# Tuning a nanobody against a Phaeovulum DUF3572 family protein

The starting design was a 126-residue nanobody that sat against a mostly helical face of its target, a DUF3572 family protein from Phaeovulum. All structures and outcomes here were computed rather than measured, so the effects on binding may be mistaken.

Target sequence: MRIGQDTAEDLAASATIWLAGDPEIAGGFLSATGLAPEDLAQVAGDRGFLLAVLDYLLQRDDWVLAFARDQGIDPALPMLARQVLAGRAGMNWT

Starting nanobody: QVQLVESGGGLVQAGGSLRLSCAVSGRTSDIQALGWFRQAPGKEREFVATISWLFGATLYADSVKGRFTISRDTAKNMVFLQMNSLKIEDTALYYCAVSLRGRNPNPRLPSSYDYWGQGTQVTVSS

Predicted structure:
């Protein structure tokens, strides 16, 4: 299964919106990354931010499965998106 | 209860630009995301763009990516859609919509949004 850069960015953006809809998950992300809410508008969409979102989501299999179900996608896609945004795997193995 | 008022629509030539605004009022404490949708005559409502209220993350339909930019001003409870390089197929009634926290978070689906504005017309001429 392979995805391009644009698809990986869209998945990461979707994951950002998804975790923001649950205050407990959103709060945990802010705590884990040390980001203050006032900093988010300045960094949202940056590759590093999107990677941090995917890394956070990927810590929990139940979150990955819930996200994939809510988006109607293969649950393997979040890990592939993370690898593409990191500049490795997926793209290079094609 | 949340109220949404769109503005900024109008007639523009292909290749031109417009900026849409959405003013959000009422009980805004639970807003999760704001989106823009559009509906051309005889078609279903189509996803255009969404922005996460807290995180500022954005998502765009493929047909508008690179041409449209969604942004928000949380202090003023406003969302904007900058539309550049407009095409005839962008002609539609544009709706602003709000999703509250605790909803199904698939921002591409109209069913994920709890409150809707009345729409503002964008007409692109050749």

Numbering runs sequentially along each chain and follows no antibody scheme.

In CDR2, Phe55 lay in a largely hydrophobic pocket formed by target Thr16, Leu19, Ala20, Ala26, Phe29, Leu30, Leu40 and Phe49. Binder Leu54, Ala57 and Leu59 rested on target Leu40, Thr16 and Asp10, respectively. That aspartate also formed a salt bridge with framework Lys65 and lay near the like charge of framework Asp62. CDR1 met target Ile17 and Gly21, while CDR3 reached both of those as well as Ser14, Asp70 and Gln71.

## The helix end and the CDR2 contacts

Trial 1, Gly102Lys in CDR3, ranked worse than the starting design. The backbone hydrogen bond to target Gly21 survived, so the contacts did not explain the loss. Glycine may have allowed a loop shape that was less comfortable for lysine.

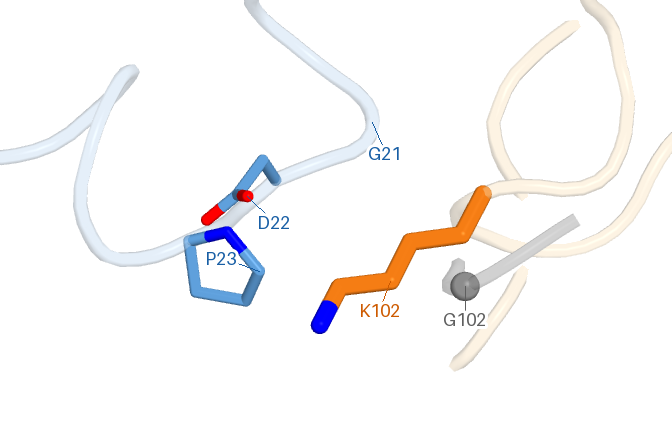
Gly102Lys, with the old residue in gray, the new one in orange and target Gly21, Asp22 and Pro23 in blue. The close-ups each come from a single predicted structure, whose polar contacts are dashed; the text follows the consensus of the predictions, so the two can differ.

In trial 2, Phe55Ile was predicted to impair binding. Isoleucine still touched target Thr16, Ala20, Leu40 and Phe49 but lost Leu19, Ala26, Phe29 and Leu30. Being hydrophobic was apparently not enough without the reach of the ring.

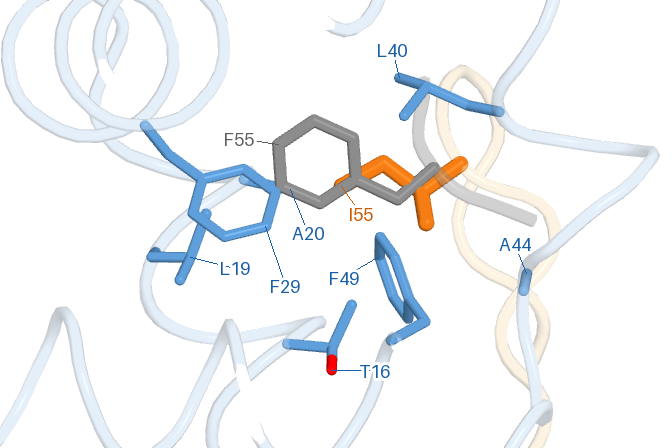
Phe55Ile among target Thr16, Leu19, Ala20, Phe29, Leu40 and Phe49.

Leu59Trp, in trial 3, ranked far worse. Leucine had rested against target Asp10, whereas the variant could not be placed reliably on the target. The bulky indole may have been too large to fit beside the helix.

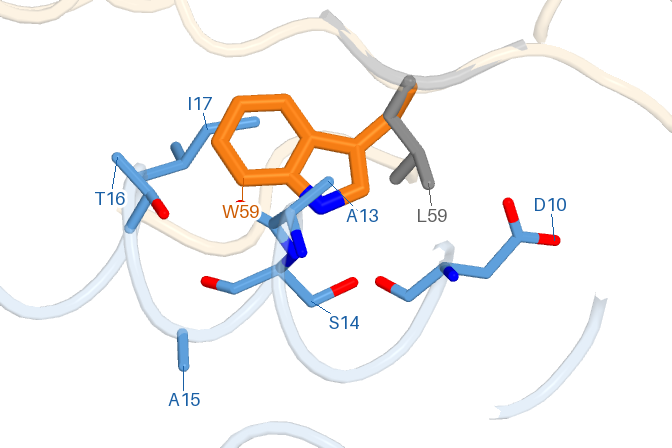
Leu59Trp laid onto the earlier design's pose, near target Asp10, Ala13, Ser14 and Ile17.

## CDR1 and CDR3 along the target helix

Trial 4 tested Pro107Val in CDR3, which was predicted to be harmless but brought no gain. Valine, another compact nonpolar residue, lay against target Ile17 as proline had. The substitution was not kept.

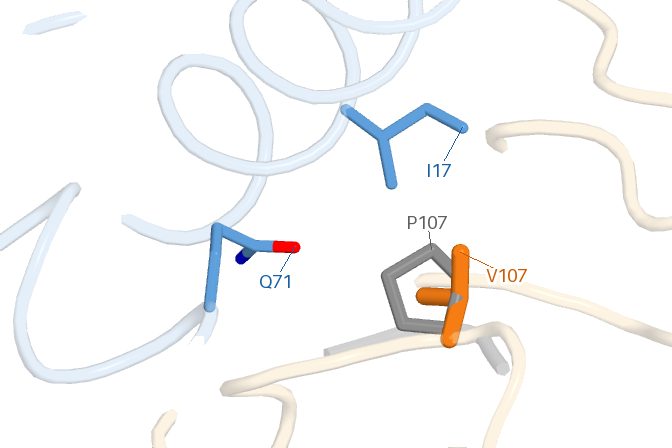
Pro107Val beside target Ile17 and Gln71.

With Gln32Trp in CDR1, trial 5 underperformed in silico. Glutamine had hydrogen-bonded to the backbone of target Ile17 and touched Gly21. Tryptophan covered target Ala20 and Gly21 but gave up that bond, and binder Phe55 lost contact with target Leu30. The extra surface seemingly did not repay those losses.

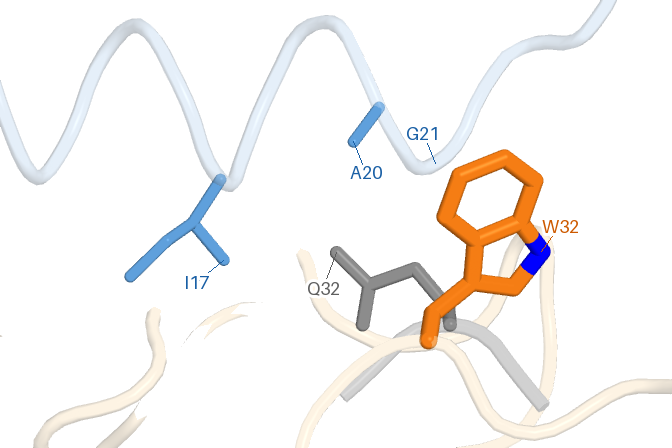
Gln32Trp next to target Ile17, Ala20 and Gly21.

Trial 6, Arg108Asp in CDR3, produced a large predicted loss. Arginine had hydrogen-bonded to target Ser14, and the variant had no dependable binding position. Aspartate is much shorter and reverses the charge near target Asp10, so both a lost bond and repulsion were plausible causes.

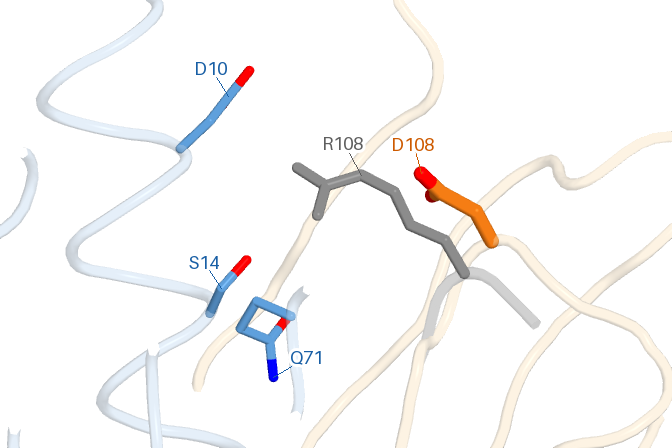
Arg108Asp with target Asp10, Ser14 and Gln71.

## The pocket, its rim and the middle of CDR3

Trial 7 combined Phe55Ser with Asn106Phe and ranked far worse. Phe55 had filled the target pocket, while Asn106 in CDR3 had only grazed target Asp70 and Gln71. No trustworthy complex emerged for the variant. Leaving a small polar residue in a greasy pocket was a likely cause, though the two effects could not be separated.

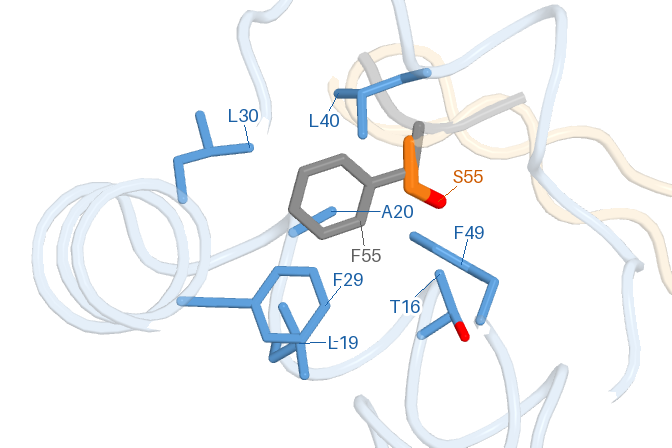
Phe55Ser laid onto the earlier design's pose, among target Leu19, Phe29, Leu30, Leu40 and Phe49.

Asn104Leu, in trial 8, left the ranking about the same. This CDR3 asparagine had made no consistent contact, and leucine reached target Ile17. The added nonpolar contact brought no evident benefit, and asparagine stayed.

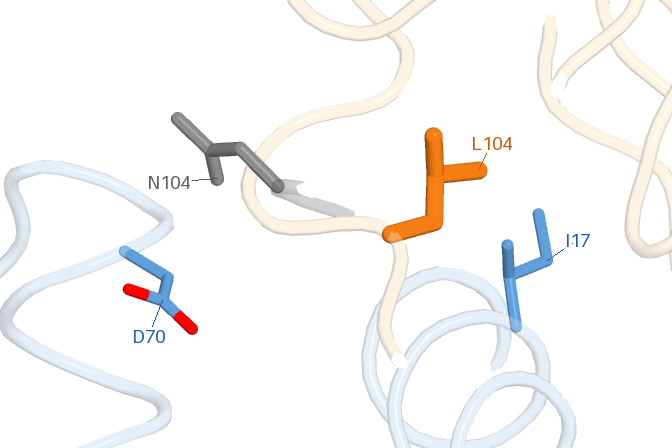
Asn104Leu near target Ile17 and Asp70.

Trial 9 paired Leu54Tyr with Asn106Leu and was predicted to be very harmful. Leu54 had leaned on target Leu40 at the pocket rim, and Asn106 had skimmed target Asp70 and Gln71. The variant's placement was too uncertain to read contacts from. Tyrosine may have crowded the rim, or a hydrophobic residue at binder position 106 may have suited its polar neighbors poorly.

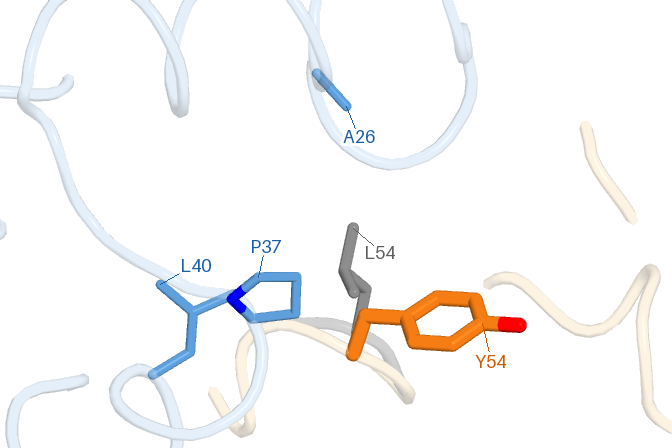
Leu54Tyr laid onto the earlier design's pose, beside target Ala26, Pro37 and Leu40.

## The target stretch from Asp10 to Pro23

In trial 10, Gln32Asn together with Arg101Gln outperformed the starting design in silico. The shorter Asn32 only brushed target Ile17, Ala20 and Gly21, without glutamine's hydrogen bond in this model. In CDR3, Arg101 had made glancing contact with target Ala20, Gly21 and Pro23, whereas Gln101 settled against Pro23. A smaller, neutral residue may have fitted the helix end better, but neither substitution was tested alone. Both were carried forward in the best design so far.

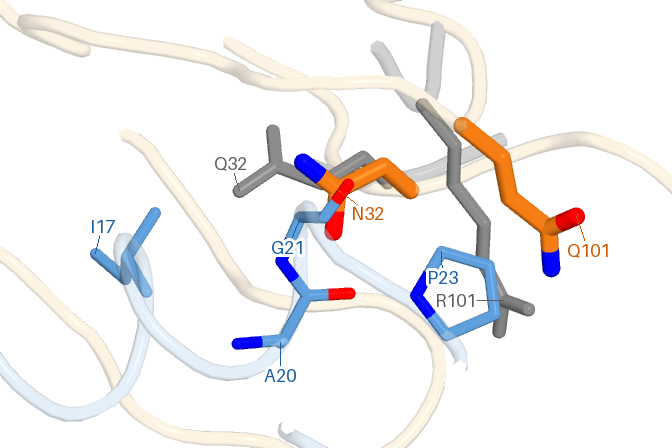
Gln32Asn and Arg101Gln with target Ile17, Ala20, Gly21 and Pro23.

Trial 11, Leu59Ile, ranked level with that new design. Leucine by then touched target Asp10, Ala13 and Ile17, and isoleucine traded the Asp10 contact for Ser14. Either medium-sized aliphatic residue seemed to fit, and leucine was retained.

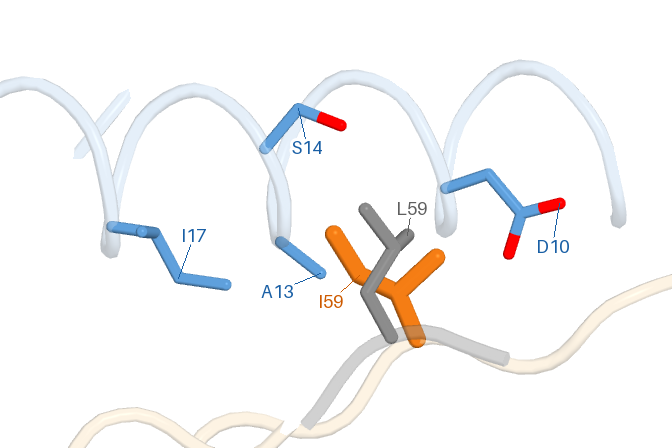
Leu59Ile alongside target Asp10, Ala13, Ser14 and Ile17.

Gln101Pro was predicted to be neutral in trial 12. Proline preserved the packing against target Pro23, which suggested that glutamine's amide was not essential there. The design kept Gln101.

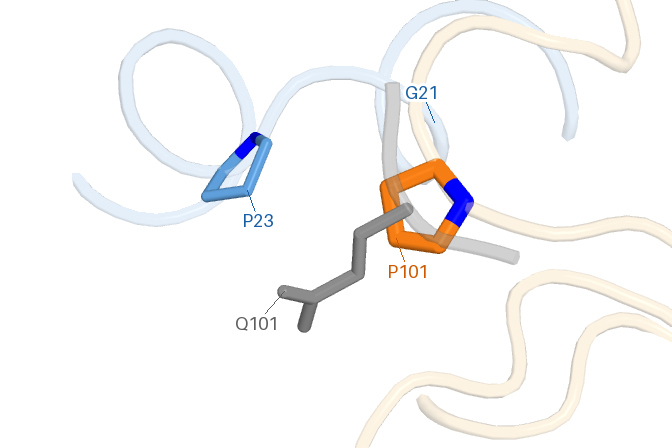
Gln101Pro near target Gly21 and Pro23.

Trial 13 repeated Pro107Val, which was now predicted to improve binding and was kept. Both residues again lay on target Ile17, so the contacts did not explain the difference from trial 4. The substitutions at binder positions 32 and 101 may have changed what the loop preferred, although variation between predictions was also possible.

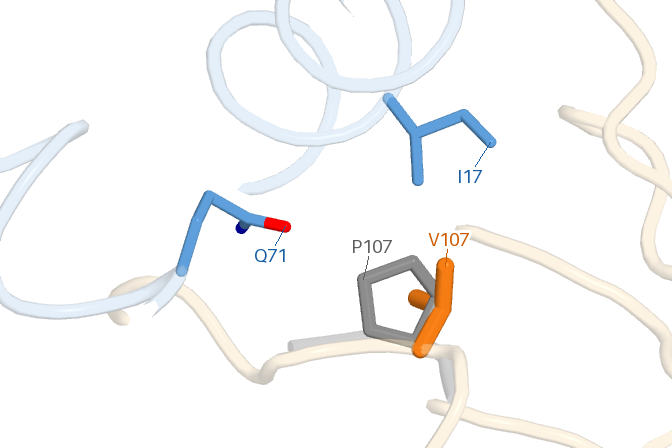
Pro107Val with target Ile17 and Gln71.

## CDR2 in and around the pocket

Trial 14 introduced Phe55Tyr and Arg103Ile and ranked worse than the best design so far. Tyrosine stayed in the pocket but lost target Phe29 and Leu30, perhaps because its hydroxyl was costly to bury. CDR3 position 103 made no lasting contact with either side chain. Elsewhere, binder Asn106 gained contact with target Gln71, and binder Gln101 left target Pro23. The loss could not be assigned to one substitution.

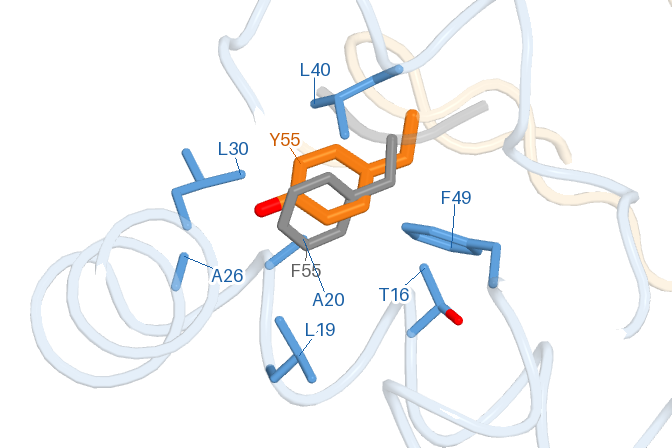
Phe55Tyr among target Thr16, Leu19, Ala20, Leu30, Leu40 and Phe49.

Thr58Lys, in trial 15, made no appreciable predicted difference and was dropped. Both residues only grazed target Ala13, so the added charge probably pointed away from the interface.

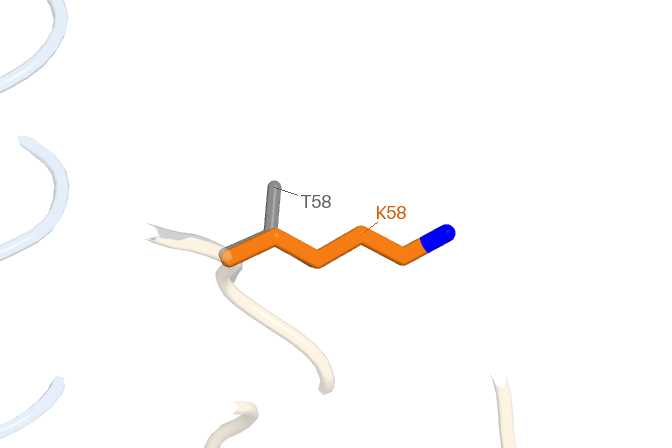
Thr58Lys, with no target residue close enough to be drawn.

Trial 16, Ala57Val, gave a predicted gain and was carried forward. Alanine had touched target Ala13 and Thr16. Valine held those contacts and extended to target Ile17, Ala44 and Phe49, its extra methyl groups apparently filling spare nonpolar space beside the pocket.

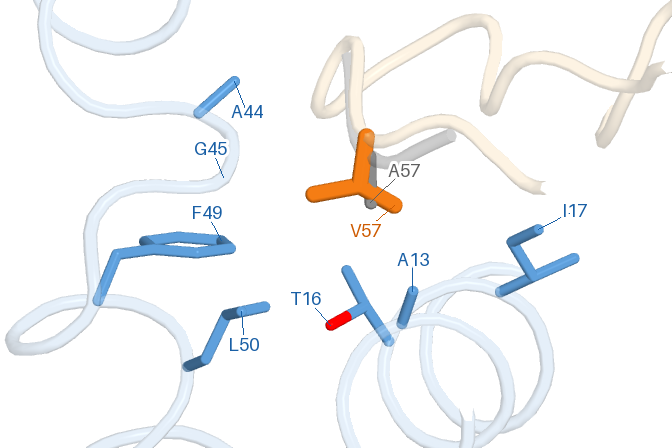
Ala57Val among target Ala13, Thr16, Ile17, Ala44 and Phe49.

In trial 17, Phe55Asn was predicted to be harmful. Asparagine kept target Leu40 and Phe49 and picked up Ala44, but lost Thr16, Leu19, Ala20, Phe29 and Leu30. Although binder Leu54 gained contact with target Ala20, binder Val57 lost target Phe49, and binder Gln101 lost a hydrogen bond to the target's Ala20 backbone. The small polar residue probably left the pocket underfilled and unsettled nearby contacts.

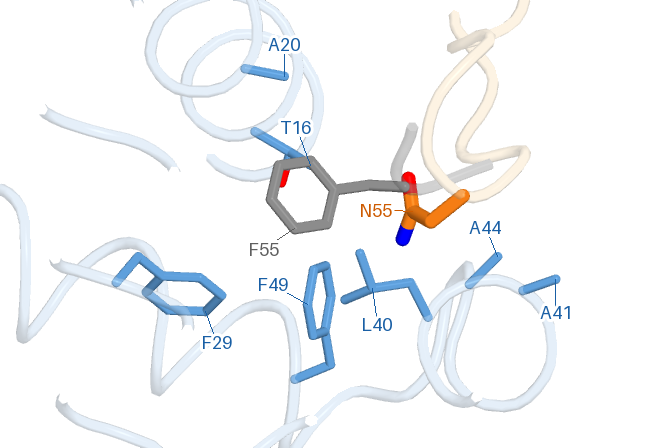
Phe55Asn with target Thr16, Ala20, Phe29, Leu40, Ala44 and Phe49.

## The whole interface

The overall best design carried Gln32Asn, Ala57Val, Arg101Gln and Pro107Val. It ranked far better than the start, and its interface was predicted with confidence. In this model, binder Asn32 did hydrogen-bond to the backbone of target Ile17, and binder Asn104 rested on target Trp18.

Final nanobody: QVQLVESGGGLVQAGGSLRLSCAVSGRTSDINALGWFRQAPGKEREFVATISWLFGVTLYADSVKGRFTISRDTAKNMVFLQMNSLKIEDTALYYCAVSLQGRNPNVRLPSSYDYWGQGTQVTVSS

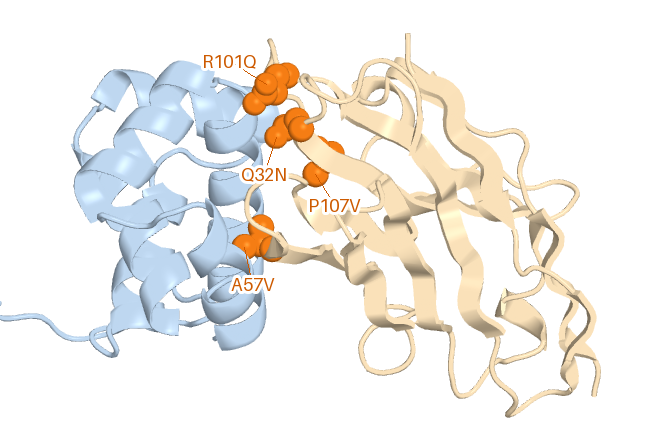
The final complex, with the target in pale blue, the binder in pale orange and the side chains that differ from the start as orange spheres.

The predictions favored a binder with a closely fitted hydrophobic CDR2: phenylalanine at 55 in the pocket, valine at 57 beside it, and leucine or isoleucine at 59 along the helix. In the other loops, they favored Asn32 paired with glutamine or proline at 101 and, alongside Asn32 and Gln101, valine at 107 against target Ile17. Binder Gly102 and Arg108 were worth keeping, and the untested salt bridge from binder Lys65 to target Asp10 persisted.

They disfavored smaller or polar residues at binder position 55, tryptophan at 32 or 59, lysine at 102 and aspartate at 108. Tyrosine at 54 or 55, isoleucine at 103 and hydrophobic residues at 106 appeared only in paired substitutions that lost ground, so the case against each was less certain.